Editing a minibinder against a Clostridium phosphotransferase IIB component

The target is the lichenan-specific phosphotransferase enzyme IIB component from Clostridium.

Target sequence: MVKIILFCGAGISSSILATRMREAARKMHIELSVEAYPENGFEKYLNDADAVLLGPQIRYLHDKLKKICMEKRIPVDIISNTDYGMMKAENILNLVLRLIDNNKENHI

Starting minibinder: GLEDLIAEVLRVAKAKGQPAINFAEIAVSQLRHKDDPGATADVIRELLESMEENFGPENAALIERVRAVLQ

The two are predicted to dock like this:
């Protein structure tokens, strides 16, 4: 099971995105867990995560959060303004799958 | 200011649905944290397009205020 943690701020949009990502994964026959959390307390949510995605509305925290993720060897990226704004869940799912694959390659 | 204008747009958008909510959320954060002005303008442009498609005539003044930002 692929475990994704999503940090997008405290909005309804992040739970909608998580739901759409689960739907896209189901259509692709991927076992996916997506959970959305507020970025306060960031580190405590990272247990067993395969990747972290950041919403563009918390871009100002990217350098800080990336440092924490690198220390735990968890890949992290920011969702583009367009993909988040239009909720292109298939694009976002493909982004995170590539992120995971690149991370495995870099750690071999 | 501009942050207050976009926050007002966000409040109206919550009654209208996506994607205006999403782009307004992004724009408010980028303005608040003084992120890249070019990227912020692109988000406001996307917001304006969504407002033009989904907001009714009762919000025409609000649409024009946002349009004026992009001059």
């Amino acid at each position: 099971m692929v475990k994704i943690i999503l940090f997008c701020g405290a909005g309804i949009s992040s739970s909608i995105l998580a739901t759409r990502m689960r739907e896209a994964a189901r259509k692709m026959h991927i076992e996916l867990s997506v959970e959305a959390y507020p970025e306060n307390g960031f580190e405590k949510y990272l247990n067993d995560a395969d990747a972290v995605l950041l919403g563009p509305q918390i871009r100002y925290l990217h350098d800080k959060l990336k440092k924490i993720c690198m220390e735990k060897r968890i890949p992290v990226d920011i969702i583009s303004n367009t993909d988040y704004g239009m909720m292109k869940a298939e694009n976002i799912l493909n982004l995170v799958l590539r992120l995971i694959d690149n991370n495995k390659e870099n750690h071999i | 200011g501009l942050e207050d204008l976009i926050a007002e747009v966000l409040r109206v958008a919550k009654a209208k649905g996506q994607p205006a909510i999403n782009f307004a959320e992004i724009a408010v954060s980028q303005l608040r944290h003084k992120d890249d002005p070019g990227a912020t303008a692109d988000v406001i442009r996307e917001l304006l397009e969504s407002m033009e498609e989904n907001f009714g005539p009762e919000n025409a003044a609000l649409i024009e205020r946002v349009r004026a930002v992009l001059q």

Every structure and outcome here comes from a prediction model, and none has been measured in the lab.

1. The binder edit H33W ranks about level with the starting design. H33, on the binder's second helix, rests against the target's Y60, and tryptophan does the same. Both offer a flat ring to the tyrosine, and the larger one brings no evident benefit. The starting design remains the parent, the running best on which each mutant is built.

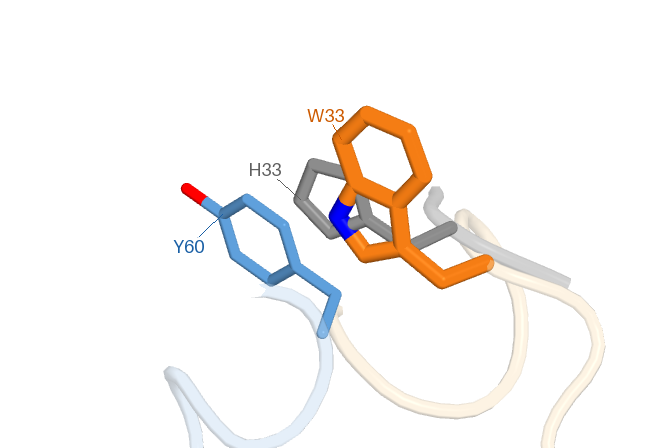
H33W beside the target's Y60, with the old side chain in gray, the new one in orange and target residues in blue. Each close-up shows one of several predicted models, with close polar atoms joined by dashes; a bond that most other predictions lack is treated as absent in the text.

2. With E25D and I26E together, the mutant ranks far lower, and the model cannot place it confidently on the target. In the parent, these second-helix neighbors do different jobs: E25 hydrogen bonds to the target's S13, while I26 nestles against the target's P56, N81 and Y84. Putting a charge against proline and tyrosine rings is plausibly costly, though the shorter reach of D25 could also matter.

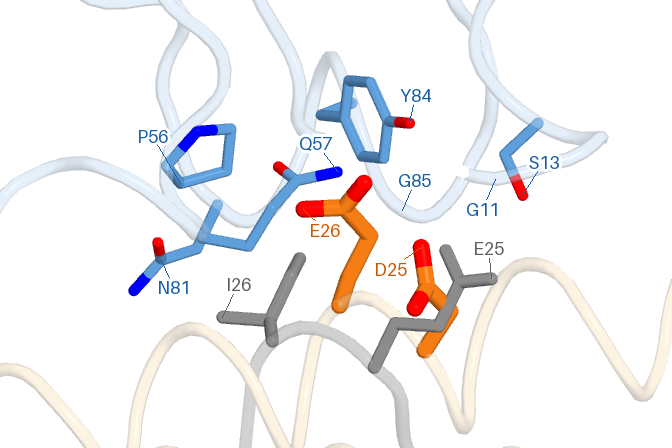
I26E and E25D laid onto the parent's pose, near target residues including S13, P56, N81 and Y84.

3. N22L plus I26L underperforms badly in silico, with no reliable binding pose. The binder's N22, also on the second helix, hydrogen bonds to the target's S13 and to the backbone of its Y84 and G85. A leucine side chain can make none of those bonds. L26 stays hydrophobic but branches differently from isoleucine, so either edit could be responsible.

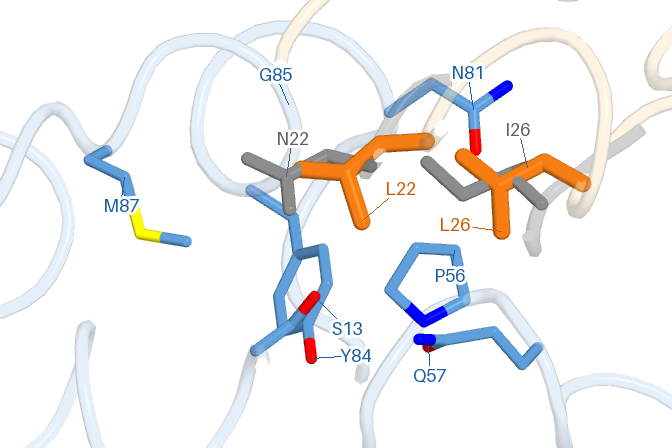
N22L and I26L among target residues including S13, P56, N81, Y84 and G85.

4. The mutant carrying I6L and Q30M is predicted to bind more tightly and becomes the parent. Position 6, on the first helix, has no consistent target contact before or after. Q30, on the second, grazes the target's R59 and N81, and M30 grazes only N81. The gains appear elsewhere: binder Q18 packs against target M87, binder D35 forms a salt bridge with target R59, and binder E46 hydrogen bonds to target T82. The pair may subtly change how the helices sit, but neither edit can be credited alone.

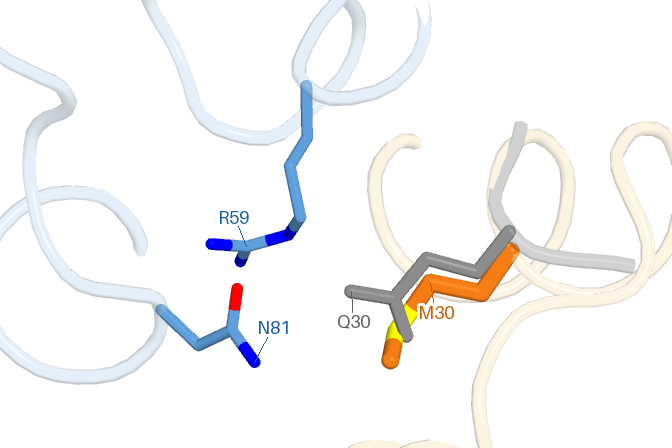
Q30M next to the target's R59 and N81.

5. Combining I26P with S29R ranks far below the parent and leaves the pose uncertain. Proline removes the isoleucine that fits against the target's P56, and it tends to disrupt a helix because it lacks a backbone NH. One turn along, the binder's small S29 lies against the target's Q57 and hydrogen bonds to its backbone, a close approach that arginine may be too bulky to keep.

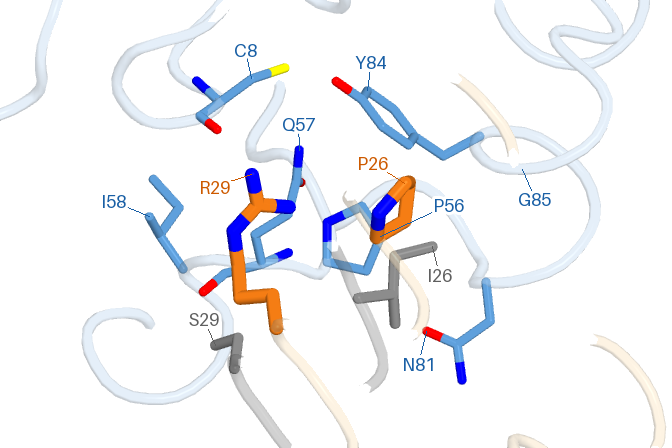
I26P and S29R laid onto the parent's pose, with the target's P56, Q57, N81 and Y84 among the residues drawn.

6. D35E outperforms the parent in silico and is carried forward. This binder loop residue forms a salt bridge with the target's R59 both before and after the edit. Glutamate is one carbon longer, which may let it meet the arginine at a more comfortable angle. Meanwhile, the target's S13 trades its hydrogen bond with binder E25 for one with binder Q18.

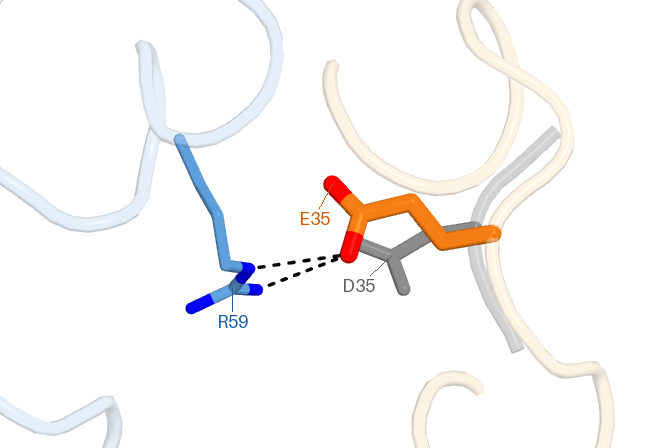
D35E alongside the target's R59.

7. Q18H with E25D is predicted to bind more weakly. Q18, near the start of the binder's second helix, hydrogen bonds to the target's S13 and leans on its M87. Histidine keeps neither contact, and binder P19 also comes away from target M86. E25 only brushes the target's S13 and Q57, and D25 still brushes Q57. Losing the long, flexible glutamine therefore seems the likelier cause, though the edits are not tested separately.

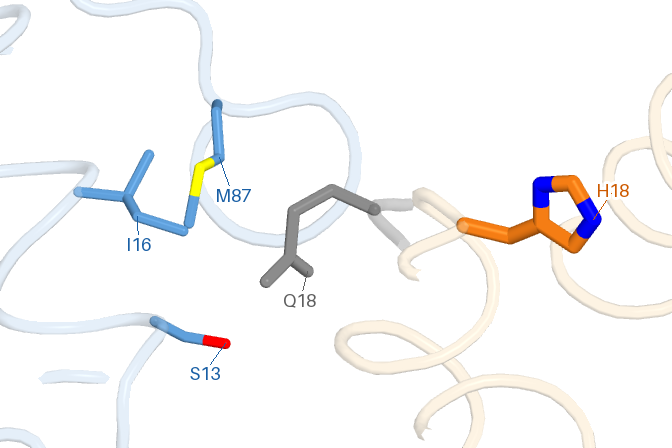
Q18H near the target's S13, I16 and M87.

8. On its own, N22L ranks lower than the parent. Leucine still lies against the target's Y84 and G85 and also reaches M87, but the asparagine's hydrogen bonds to S13 and the Y84–G85 backbone are gone. Binder Q18 loses its bond to target S13, and binder P19 its contact with target M86. Added packing, including binder I26 against target Y84, apparently cannot make up for leaving those backbone groups without their polar partner.

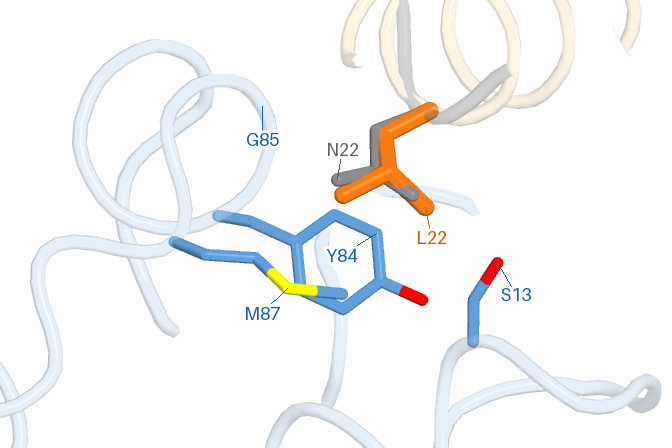
N22L with the target's S13, Y84, G85 and M87.

9. H33L is predicted to bind far more weakly, and no convincing pose emerges. The edit replaces the ring that rests on the target's Y60 with a branched aliphatic group. Since tryptophan is tolerated here in mutant 1, this spot seems to need a flat aromatic face more than general hydrophobicity.

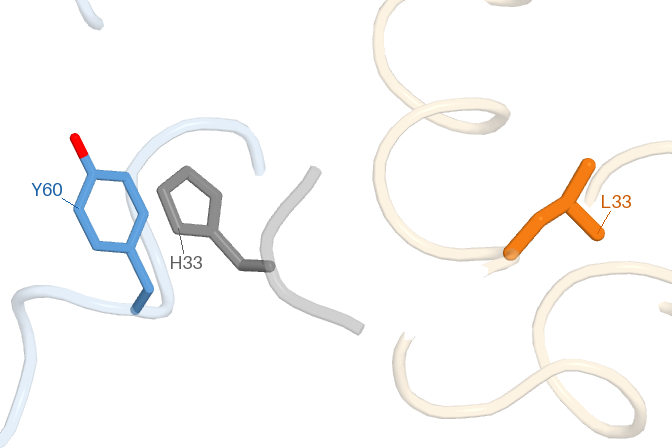
H33L laid onto the parent's pose beside the target's Y60.

10. G1S and V28L together rank higher, and both join the parent. Neither the binder's N-terminal residue nor position 28 on its second helix touches the target consistently, before or after, so contacts do not explain the gain. Leucine generally suits a helix better than valine does, which might steady the binding surface, but that is conjecture.

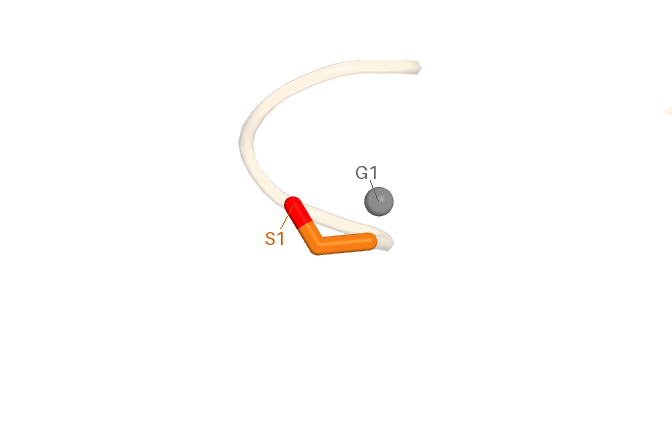
G1S, with no target residue close enough to be drawn.

11. The pairing of I21V and F23V underperforms by a wide margin in silico and yields no dependable pose. Both edits shrink side chains on the binder's second helix. I21 only skims the target's S13, whereas F23 spreads its ring over the target's G85 and M86. Glycine leaves room for a large neighbor, and valine is probably too small to fill it. Both valines may also weaken the helix.

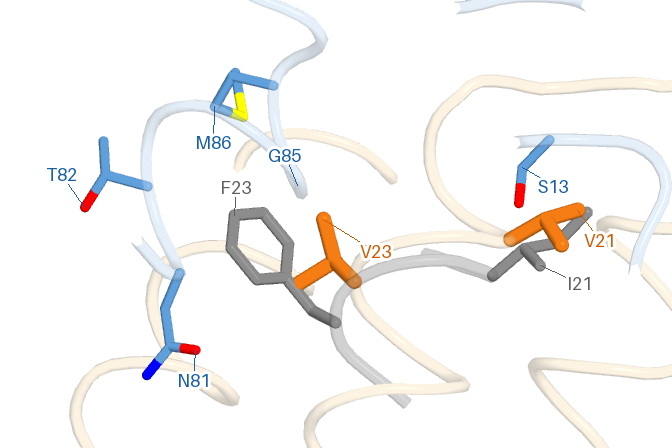
F23V and I21V near the target's S13, N81, T82, G85 and M86.

12. E35D with P37D ranks much lower. The binder's E35 packs against the target's R59 and forms a salt bridge with it, but D35 loses touch here. Position 37, on the third helix, makes no steady target contact as either residue. Binder Q18, V43 and E46 lose their contacts with target M87, N81 and T82, respectively, while binder L47 now meets N81. This suggests the binder has shifted, perhaps because the rigid proline helps orient the loop and third helix.

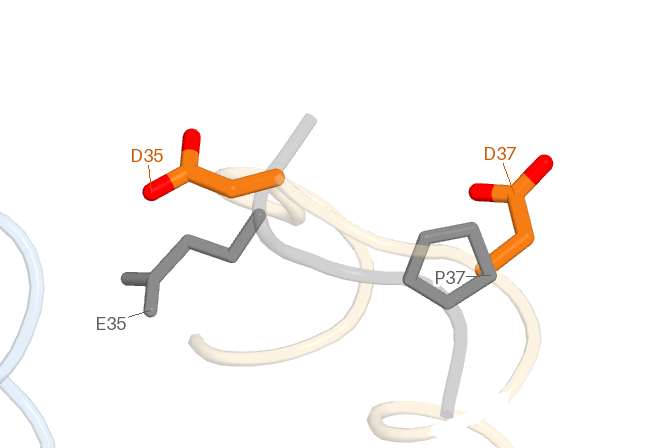
E35D and P37D, with the parent laid onto the mutant's pose and no target residue close enough to be drawn.

13. Paired with E49R instead, E35D is predicted to bind more weakly than the parent. This time D35 keeps the salt bridge to the target's R59, though without glutamate's additional packing. Position 49, on the third helix, has no lasting target contact either way, yet nearby binder E46 loses its hydrogen bond to target T82. The result fits the preference for glutamate in mutant 6, although R49 may share the blame.

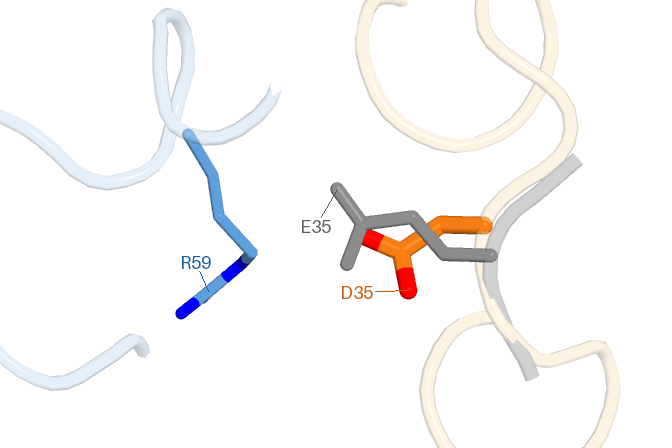
E35D next to the target's R59.

14. A mutant with N22W and M30Q ranks far lower. Tryptophan covers the target's S13, I16, Y84, G85 and M87, but makes none of the asparagine's hydrogen bonds. Binder Q18 and P19 also lose their hold on the target, as if crowded out. Position 30 grazes the target's R59 and N81 with either side chain. As with N22L, broader packing looks a poor substitute for backbone hydrogen bonds, though reversing Q30M may contribute.

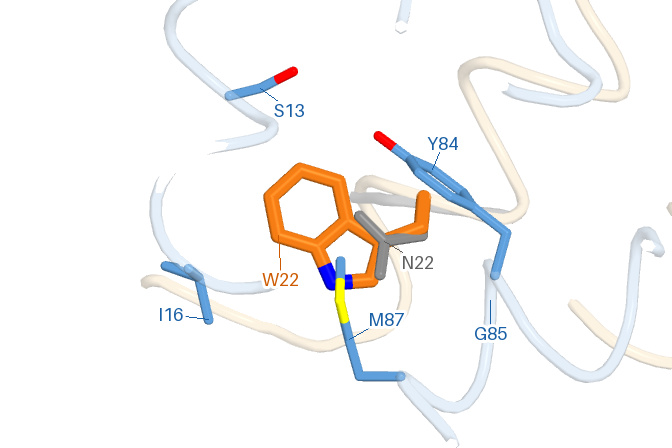
N22W among the target's S13, I16, Y84, G85 and M87.

15. N22L combined with H33W is predicted to bind much more weakly, without a trustworthy pose. On earlier parents, N22L alone costs ground and H33W alone makes little difference. Together they remove the hydrogen bonds to the target's Y84–G85 backbone and enlarge the ring beside its Y60. The tryptophan may be harder to accommodate once the other end of the helix is loosened.

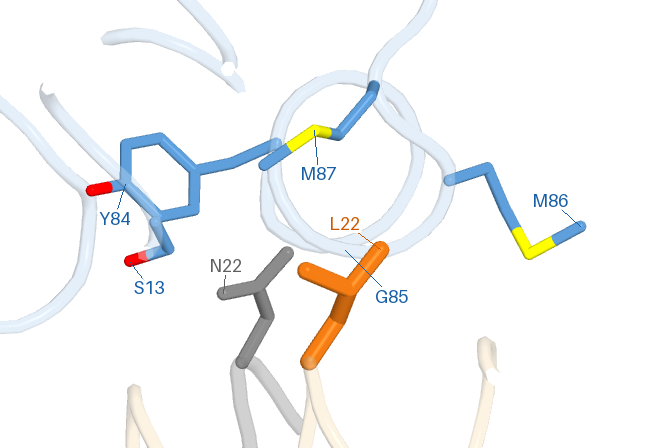
N22L near the target's S13, Y84, G85, M86 and M87.

16. G17D plus I21A outperforms the parent in silico, and both edits are kept. Position 17, in the loop before the second helix, has no steady target contact either way, and A21 gives up isoleucine's light touch on the target's S13. Around them, binder Q18 gains packing against target I16, binder P19 moves from target M86 to M87, and binder F23 adds target T82. Binder Q18 and N22 both stop hydrogen bonding to S13, so those bonds appear dispensable. Aspartate can cap a helix and alanine favors one, so either may help this end settle.

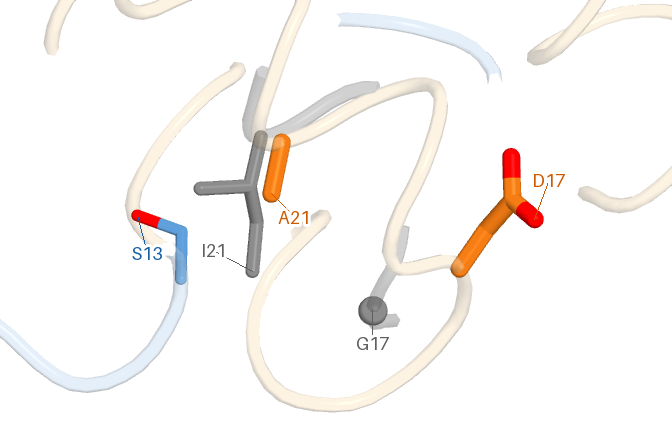
I21A and G17D, shown with the target's S13.

17. Q18N with E25L underperforms sharply in silico, and the model finds no pose it is sure of. In the parent, Q18 lies against the target's I16 and M87, and E25 against its Q57. Asparagine may be too short to keep the first set of contacts, while leucine puts a purely hydrophobic group beside a polar amide. Their separate effects are unknown.

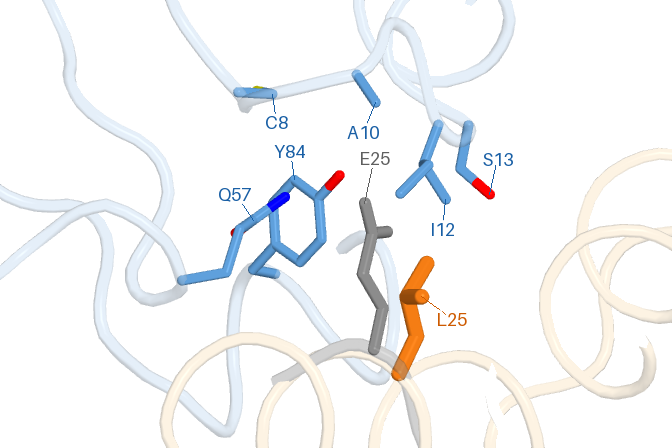
E25L among target residues including A10, S13, Q57 and Y84.

18. V43I and E46D, both on the binder's third helix, rank far lower together. I43 packs against the target's N81 just as valine does. E46 both hydrogen bonds to and packs against the target's T82, but the shorter D46 loses contact, and binder F23 leaves T82 too. Binder Q18 and N22 regain their bonds to target S13 without rescuing the mutant. Lost reach at position 46 is the likelier explanation, though the extra bulk at 43 may also interfere.

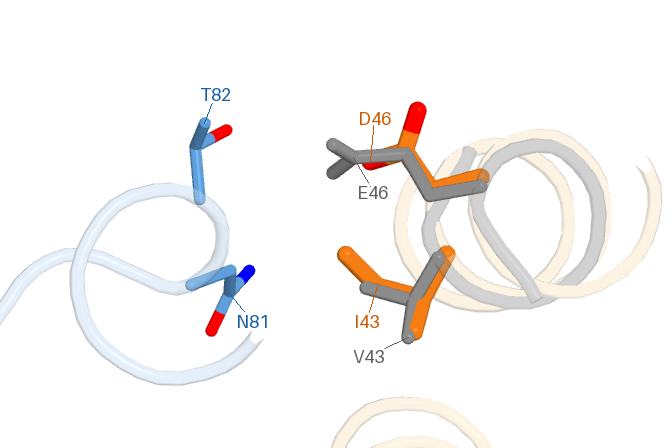
V43I and E46D beside the target's N81 and T82.

The best design overall is mutant 16, which carries G1S, I6L, G17D, I21A, V28L, Q30M and D35E. It ranks far higher than the starting design, and its predicted interface is confident.

Final minibinder: SLEDLLAEVLRVAKAKDQPAANFAEIALSMLRHKEDPGATADVIRELLESMEENFGPENAALIERVRAVLQ

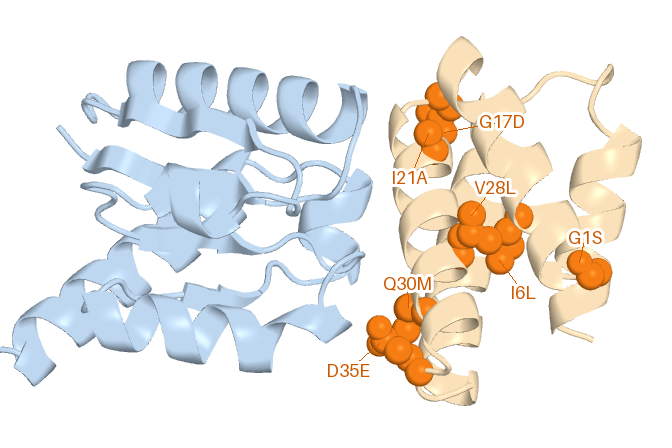
The whole final complex, with the target in pale blue, the binder in pale orange and side chains that differ from the start as orange spheres.

Against this target, the predictions favor a second helix that keeps its original contact residues. Binder position 22 needs a compact amide to hydrogen bond to the target's Y84–G85 backbone, and position 33 an aromatic ring against target Y60. Mutants with paired edits suggest keeping a large ring at 23 over target T82, G85 and M86, isoleucine at 26 against target P56, N81 and Y84, and a small hydrogen bonding residue at 29 beside target Q57.

Around that center, the predictions favor long polar side chains: glutamine at 18 against target I16 and M87, and glutamates at 25, 35 and 46 for target Q57, R59 and T82, with the clearest evidence at 35. Binder P19 and V43 complete the interface against target M87 and N81. Apart from D35E, the retained edits sit at or beyond its edge, which makes such positions worth exploring. The changes to avoid are hydrophobic replacements at 22, leucine at 33 and, more tentatively, charge or proline at 26 and shorter side chains at 18, 23, 35 and 46.